Target, aldoketomutase from Mycobacteriales: MTVQSPDTQTLLSLTALRVADLERSTEFYIRGCGFVHDKDLDTPTFRASIVRAGAAGLELVLPTGADAETPHDHGHMFVKIVLNTDDVEGRMADACSQGGVEETPATKLEAYGMVIGTVRDPDGYLVEFVQRG

Starting minibinder: HPPASRRLGEGMTKEELRSLLSEEQRRSLKEQVGMSPADLDSFLDDVLAAAAGVPAADPEERARKAYEILRQFMDALLEFADQ

A model of the two together, with the target as the first chain:
């Protein structure tokens, strides 16, 4: 539901994430989280899949050159990806069927008409699903 | 900070969870989310219900996960304040 404004705007286009298995992560975001495939890249030093939720998206990057030797390290600086959806329970079930691991179950916060839950993607990136209404 | 105390065969209590919120956090929830005292009570019940559904090896791990869930839900409410 990301709709562009009629005025001049800056838009978030892609956030690039290193992944360990490109096909696995691509399936997680497409079939698990409802992203749409945009395009693939195959360069001398990496392969990538671009997947989108509306206009914004993720670039899932598998290094293939010297950088492929660098240990996988999520660090402490990247906290979470937040996805708005109209069906948190359904999306989380799909995400878990595609290699995700539920961290926080889908929970309705009664006073706020809000549903929230979290799933770790196949590389350990935290994905938070939020529904309002 | 995560809770240090635990009881054999029990998870974190609602009062223990309440005590982990700082005055600044309580003020933010009240002012930015509009959380009344009754709303806070209900919110903590929701956190404990979510924590009960999470696998944990022992009561100390369950208590840590309850605190993590509290943080996640509180942050989400604050992030979506004014919507």
């Amino acid at each position: 539901m990301t709709v562009q404004s009629p005025d001049t705007q800056t838009l978030l286009s892609l956030t690039a994430l290193r992944v360990a298995d490109l096909e696995r992560s691509t399936e997680f975001y497409i079939r698990g989280c409802g992203f749409v495939h945009d395009k693939d890249l195959d360069t001398p030093t990496f392969r990538a899949s671009i997947v989108r939720a509306g206009a914004a998206g993720l670039e899932l990057v598998l290094p293939t050159g010297a950088d492929a030797e660098t240990p996988h390290d999520h660090g402490h600086m990247f906290v979470k990806i937040v996805l708005n959806t109209d069906d948190v329970e359904g999306r989380m079930a799909d995400a878990c069927s595609q290699g995700g691991v539920e961290e926080t179950p889908a929970t309705k916060l009664e006073a706020y008409g809000m549903v929230i839950g979290t799933v770790r993607d196949p590389d350990g990136y935290l994905v938070e699903f939020v529904q309002r209404g | 900070h995560p809770p240090a105390s635990r009881r054999l065969g029990e998870g974190m209590t609602k009062e223990e969870l309440r005590s982990l919120l700082s005055e600044e956090q309580r003020r933010s929830l009240k002012e930015q989310v509009g959380m009344s005292p009754a709303d806070l009570d209900s919110f903590l019940d929701d956190v404990l219900a979510a924590a009960a559904g999470v696998p944990a090896a022992d009561p100390e791990e369950r208590a840590r996960k309850a605190y993590e869930i509290l943080r996640q839900f509180m942050d989400a409410l604050l992030e979506f304040a004014d919507q």

All structures and binding effects described here are computed, so experiments might show something different.

## Trial 1: A81L

In the A81L variant, the binder's predicted hold on the target is about the same. The original alanine, in a loop near the binder's C-terminus, has no steady contact with the target. Leucine reaches the ring of target Y112, but binder F43 loses its contact with target L109. The gain and loss may cancel, and the swap is not kept.

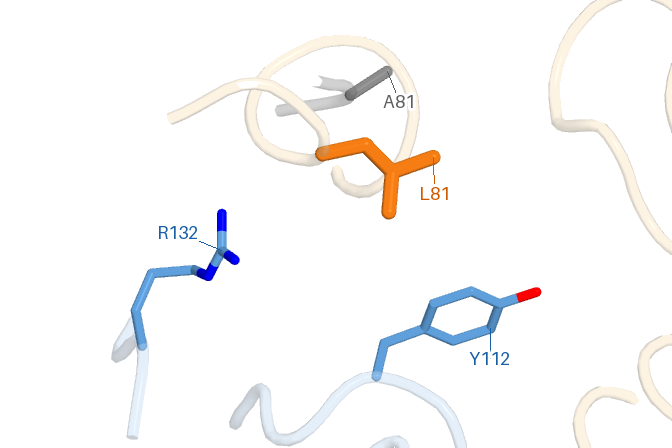
A81L near target Y112 and R132, with the old side chain in gray, the new one in orange and target residues in blue. Dashes in these pictures mark polar contacts in a single prediction; the text follows the consensus of the predictions, so the two can differ.

## Trial 2: A76P

Adding A76P to the binder should make binding weaker. Binder A76, in helix 5, only grazes target M114, I116 and E128. Proline rests against I116, and binder Q72 gains a hydrogen bond to target T118, but binder F80 loses its packing against target V130 and its backbone hydrogen bond to target R132. Proline lacks the amide hydrogen that a helix relies on, so it may distort this stretch. The starting design remains the best so far.

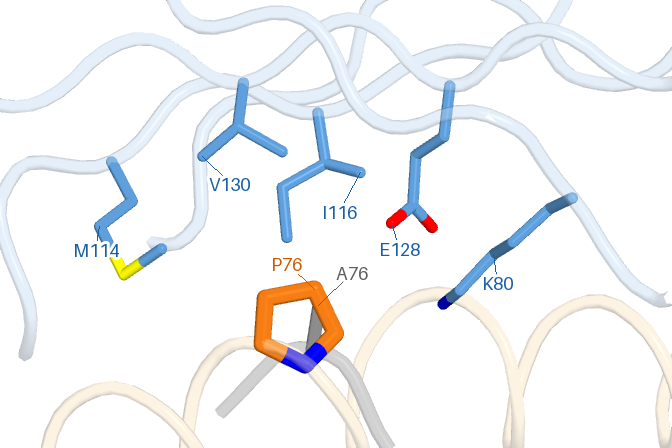
A76P with target K80, M114, I116, E128 and V130.

## Trial 3: A76T

At the same position, A76T pushes predicted binding upward. Threonine packs against target I116 and E128 and forms a hydrogen bond with E128. Its methyl and hydroxyl groups plausibly suit a spot where a hydrophobic side chain lies beside a carboxylate. Binder F80 again loses its backbone hydrogen bond to target R132, so that loss alone is unlikely to explain the proline result. A76T is carried forward.

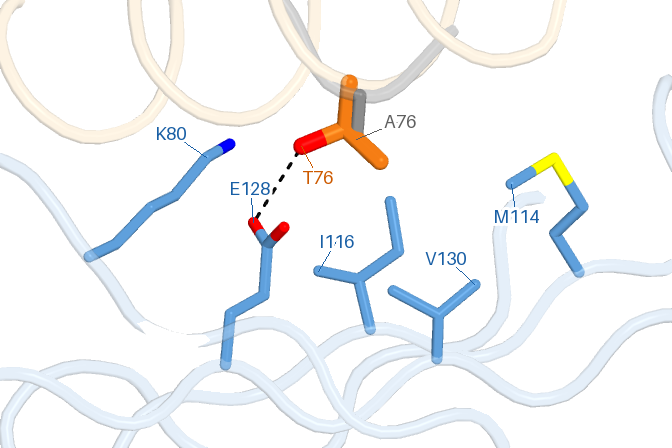
A76T with target K80, M114, I116, E128 and V130.

## Trial 4: K14R and A38E

In the model, K14R and A38E together appear to be neutral. The first exchanges one positive side chain for another in binder helix 2, and the second adds a negative charge to helix 4. Neither position makes steady contact with the target before or after, which probably explains the lack of effect. Neither swap is kept.

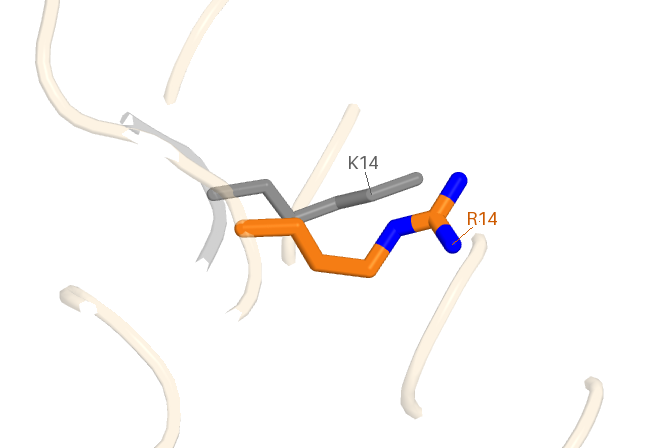
K14R, with no target residue close enough to be drawn.

## Trial 5: D46G and Q72N

With D46G and Q72N, the binder's computed grip on the target is weaker. Binder D46, in helix 4, lies against target L109 and hydrogen-bonds to the backbone of target E110. Glycine has no side chain to do either job and merely brushes target T107 and L109. In helix 5, the shorter asparagine trades Q72's hydrogen bond to target T104 for bonds to target K80 and E128.

Elsewhere, binder L77 gains contact with target M114 while binder F80 loses it, and binder V54 leaves target P105. Removing the aspartate is a plausible cause of the decline, but the two effects cannot be separated. Both swaps are dropped.

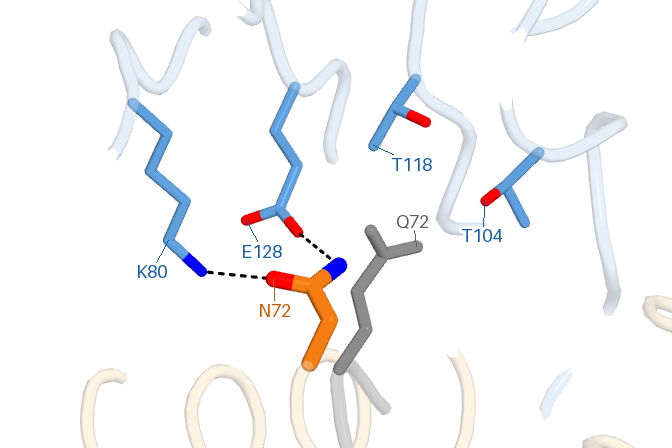
Q72N with target K80, T104, T118 and E128.

## Trial 6: M35F and E79D

Adding M35F and E79D should make little difference to binding. At binder loop position 35, phenylalanine keeps methionine's contact with target Y112 and also reaches A111, while the backbone of binder F80 gains a hydrogen bond to Y112. Binder E79, in helix 5, forms a salt bridge with target K80 but sits near the negative target E128. The shorter aspartate gives up both the attraction and the close repulsion. These changes may balance out, and the A76T design stays the best so far.

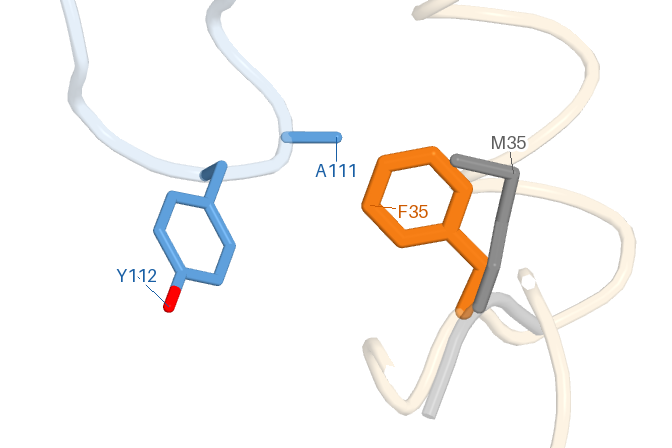
M35F with target A111 and Y112.

## Trial 7: P2R, Q72L and A81L

Taken together, P2R, Q72L and A81L push predicted binding upward. Leucine at binder position 72 replaces the hydrogen bond to target T104 with packing against T104 and T118. Threonines carry methyl groups, so a nonpolar partner can suit them well. Binder loop positions 2 and 81 have no steady target contact before or after, and binder F43 slips off target L109.

Q72L is the likeliest contributor, given its new packing and the neutral result for A81L in trial 1, but it is not tested alone. All three swaps are carried forward.

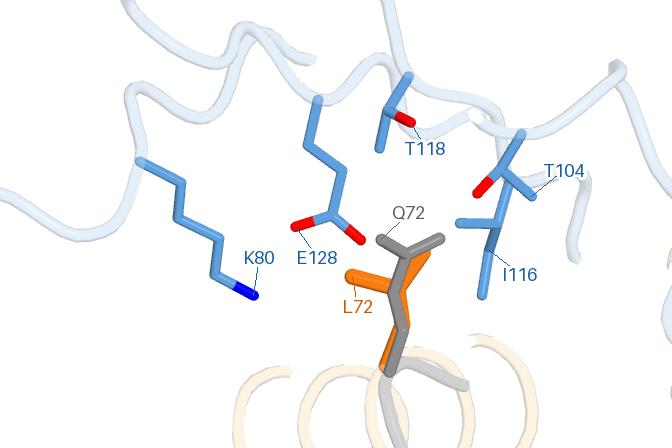
Q72L with target K80, T104, I116, T118 and E128.

## Trial 8: D82N

By the calculation, D82N appears to be neutral. Binder D82, in the C-terminal loop, forms a salt bridge with target R132, whereas the uncharged asparagine makes no steady contact. A salt bridge from a flexible chain end may be worth little, because water competes for both charges. The aspartate stays.

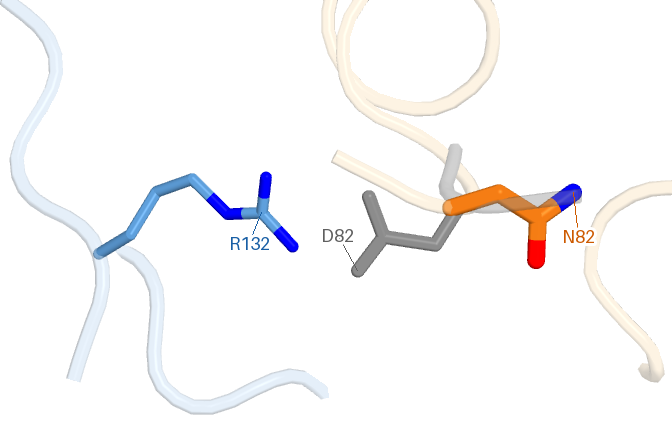
D82N with target R132.

## Trial 9: M35W, F43Y and F80S

In the variant carrying M35W, F43Y and F80S, the predicted hold on the target is weaker. Tryptophan at binder position 35 still leans on target Y112, and tyrosine at 43, in helix 4, only skims target L109, as phenylalanine does.

The visible change is at binder position 80 in helix 5. In the best design so far, F80 covers target V82, N84, V130 and R132, and its backbone hydrogen bond to R132 is back. The small serine loses all this and just grazes target M114 and R132. That is the probable cause, though the other swaps may contribute. None is kept.

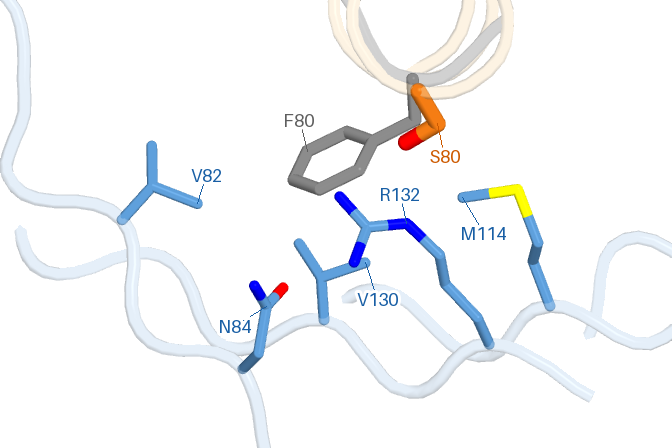
F80S with target V82, N84, M114, V130 and R132.

## Trial 10: L72M and F80M

Adding L72M and F80M is expected to weaken binding. Methionine at binder position 72 touches target T104 and T118, just as leucine does. At position 80, it packs against target M114 and V130 but loses V82, N84 and R132, including the backbone hydrogen bond. Binder T76 also stops packing against target E128.

New contacts from binder D39 to target A111 and from binder F43 to target L109 apparently do not compensate. Hydrophobic character alone may be insufficient at position 80, although L72M could share the blame. Both swaps are discarded.

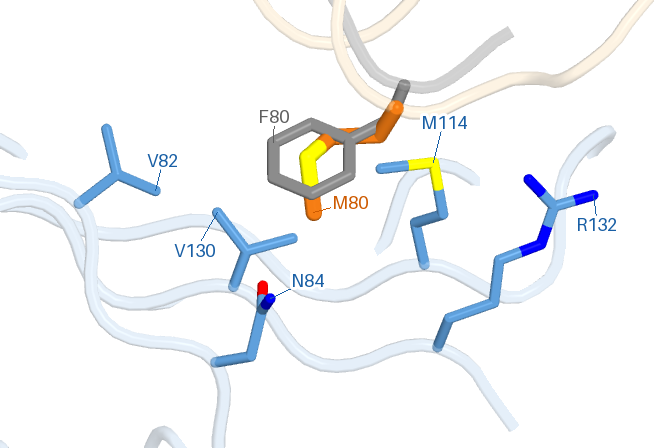
F80M with target V82, N84, M114, V130 and R132.

## Trial 11: F73M

On its own, F73M pushes computed binding downward. Binder F73, in helix 5, spans target T104, T107, L109 and I116, a largely nonpolar patch on the target's strands. Methionine keeps the others but loses T104, and the result is worse even though binder F43 regains target L109. A broad, rigid ring probably fills this space better than a flexible chain. F73 is retained.

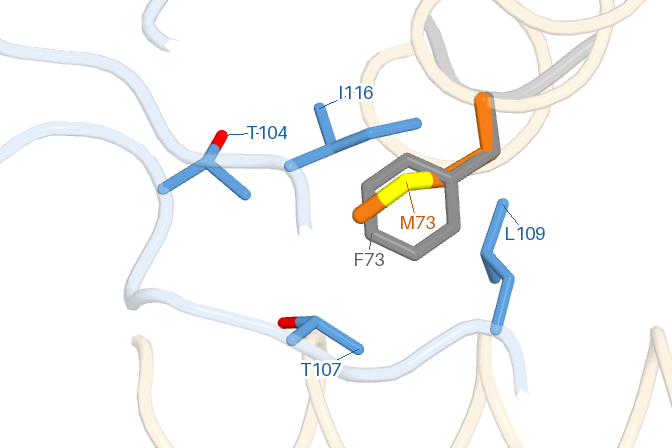
F73M with target T104, T107, L109 and I116.

## Trial 12: I69T and F73D

In the model, I69T and F73D appear to compromise binding severely. The variant cannot be placed on the target with confidence, so there are no new contacts to interpret. In the best design so far, binder I69 rests on target T104, one helical turn from F73. Both swaps make this face of helix 5 more polar, and burying aspartate's charge against target L109 and I116 would probably be especially costly. The pair is rejected.

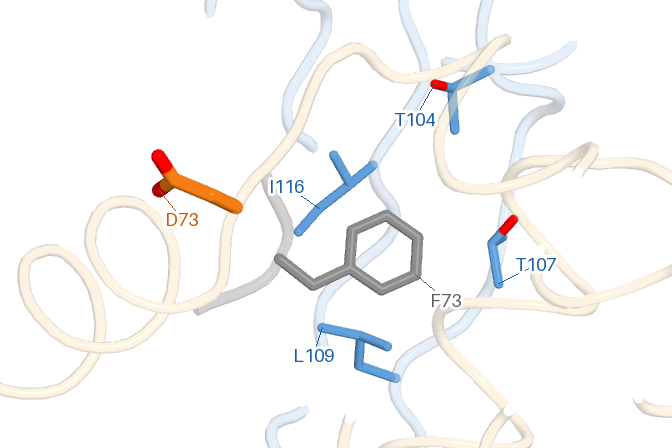
F73D laid onto the earlier design's pose, with target T104, T107, L109 and I116.

## Trial 13: A50W

In the A50W variant, the binder's predicted hold is far weaker. Binder A50, in helix 4, sits against target T107 with only a methyl group for a side chain. With tryptophan, the model finds no reliable bound arrangement. The likely reason is that the bulky ring has no room and keeps the surrounding surfaces apart. Alanine stays.

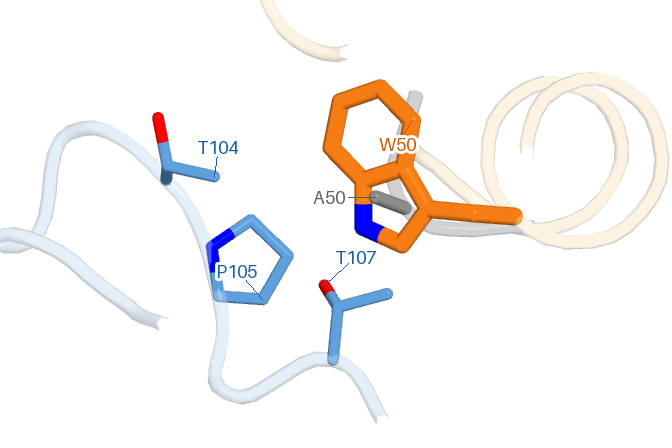
A50W with target T104, P105 and T107.

## Trial 14: E79R and F80E

Adding E79R and F80E should make binding tighter. Arginine at binder position 79 turns the repulsion from target E128 into a salt bridge and packs against target V82, although it now lies near the positive target K80. Glutamate at binder position 80 gives up target V82 and N84, but lies against M114 and V130, keeps the backbone hydrogen bond to R132 and adds a salt bridge to it. Unlike serine or methionine, it offers both reach and a complementary charge.

Nearby, binder L72 gains target I116, and binder L77 and L81 gain target M114, while binder T76 loses its packing against E128. Better charge matching and extra packing plausibly explain the gain, but neither swap can be credited alone. Both are carried forward.

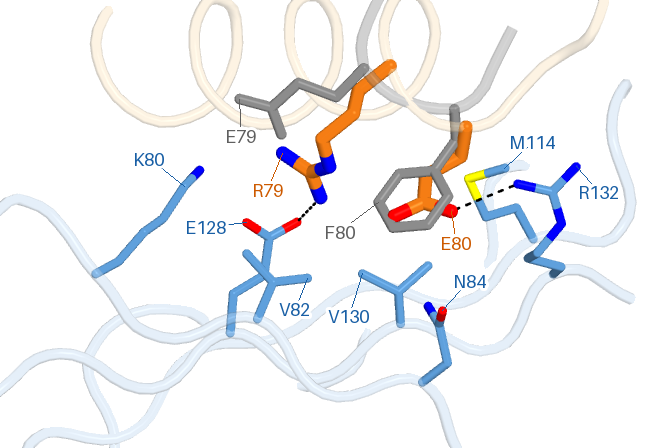
E79R and F80E with target K80, V82, N84, M114, E128, V130 and R132.

## Trial 15: S36T, D39K and Y67K

Overall, S36T, D39K and Y67K leave predicted binding about where it is. Binder positions 36, in a loop, and 67, in helix 5, have no steady target contact either way. In helix 4, lysine at 39 settles against target A111, which aspartate only brushes.

Binder V33 gains a backbone hydrogen bond to target Y112, and binder E80 gains a hydrogen bond to target N84. However, E80 loses target M114 and binder V54 loses target P105. The exchange seems roughly even, and the swaps are not kept.

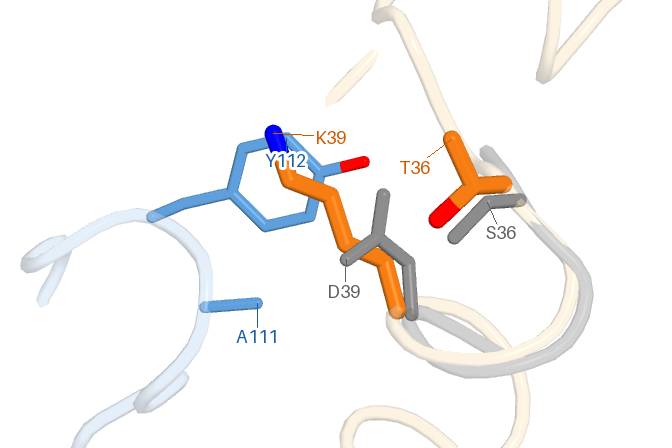
D39K and S36T with target A111 and Y112.

## Trial 16: F73H

By the calculation, F73H appears to compromise binding severely. Like methionine, histidine keeps target T107, L109 and I116 but loses T104. Binder D46 also loses its hydrogen bond to the backbone of target E110, and binder E80 loses its salt bridge with target R132. The smaller, more polar ring probably suits this patch poorly and may unsettle the wider interface, so aromaticity alone seems insufficient. The swap is dropped.

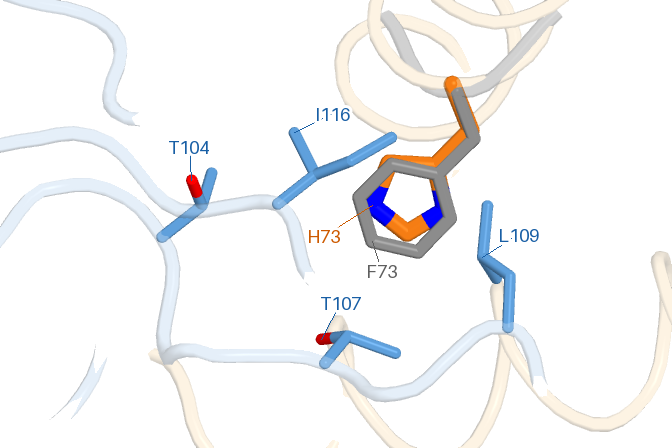
F73H with target T104, T107, L109 and I116.

## The final design and what the target favors

The best design overall comes from trial 14 and carries P2R, Q72L, A76T, E79R, F80E and A81L. It is predicted to bind far better than the starting design, with a confidently modelled interface.

Final sequence: HRPASRRLGEGMTKEELRSLLSEEQRRSLKEQVGMSPADLDSFLDDVLAAAAGVPAADPEERARKAYEILRLFMDTLLRELDQ

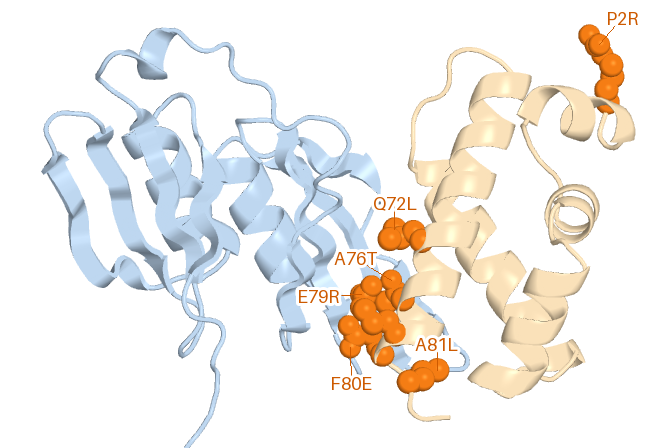
The whole final complex, with the target in pale blue, the binder in pale orange and side chains that differ from the start as orange spheres.

The predictions favor a nonpolar face on binder helix 5 laid across the target's strands. At its center, position 73 does best with phenylalanine, covering target T104, T107, L109 and I116. Binder I69, L72 and L77 extend that surface, while V33, M35 and L81 gather around target Y112. In helix 4, the model favors a small residue at 50 against target T107 and, less certainly, aspartate at 46 to bond with the backbone of target E110.

Toward the end of helix 5, the predictions favor matched polar groups: threonine at 76 to hydrogen-bond with target E128, and arginine at 79 together with glutamate at 80 to pair with target E128 and R132. They argue against proline at 76, great bulk at 50, and polar or more flexible replacements for F73. Serine and methionine at 80 also look unpromising, though each is tested only alongside other swaps. Changes away from the interface, or small additions at its rim, are expected to offer little by themselves.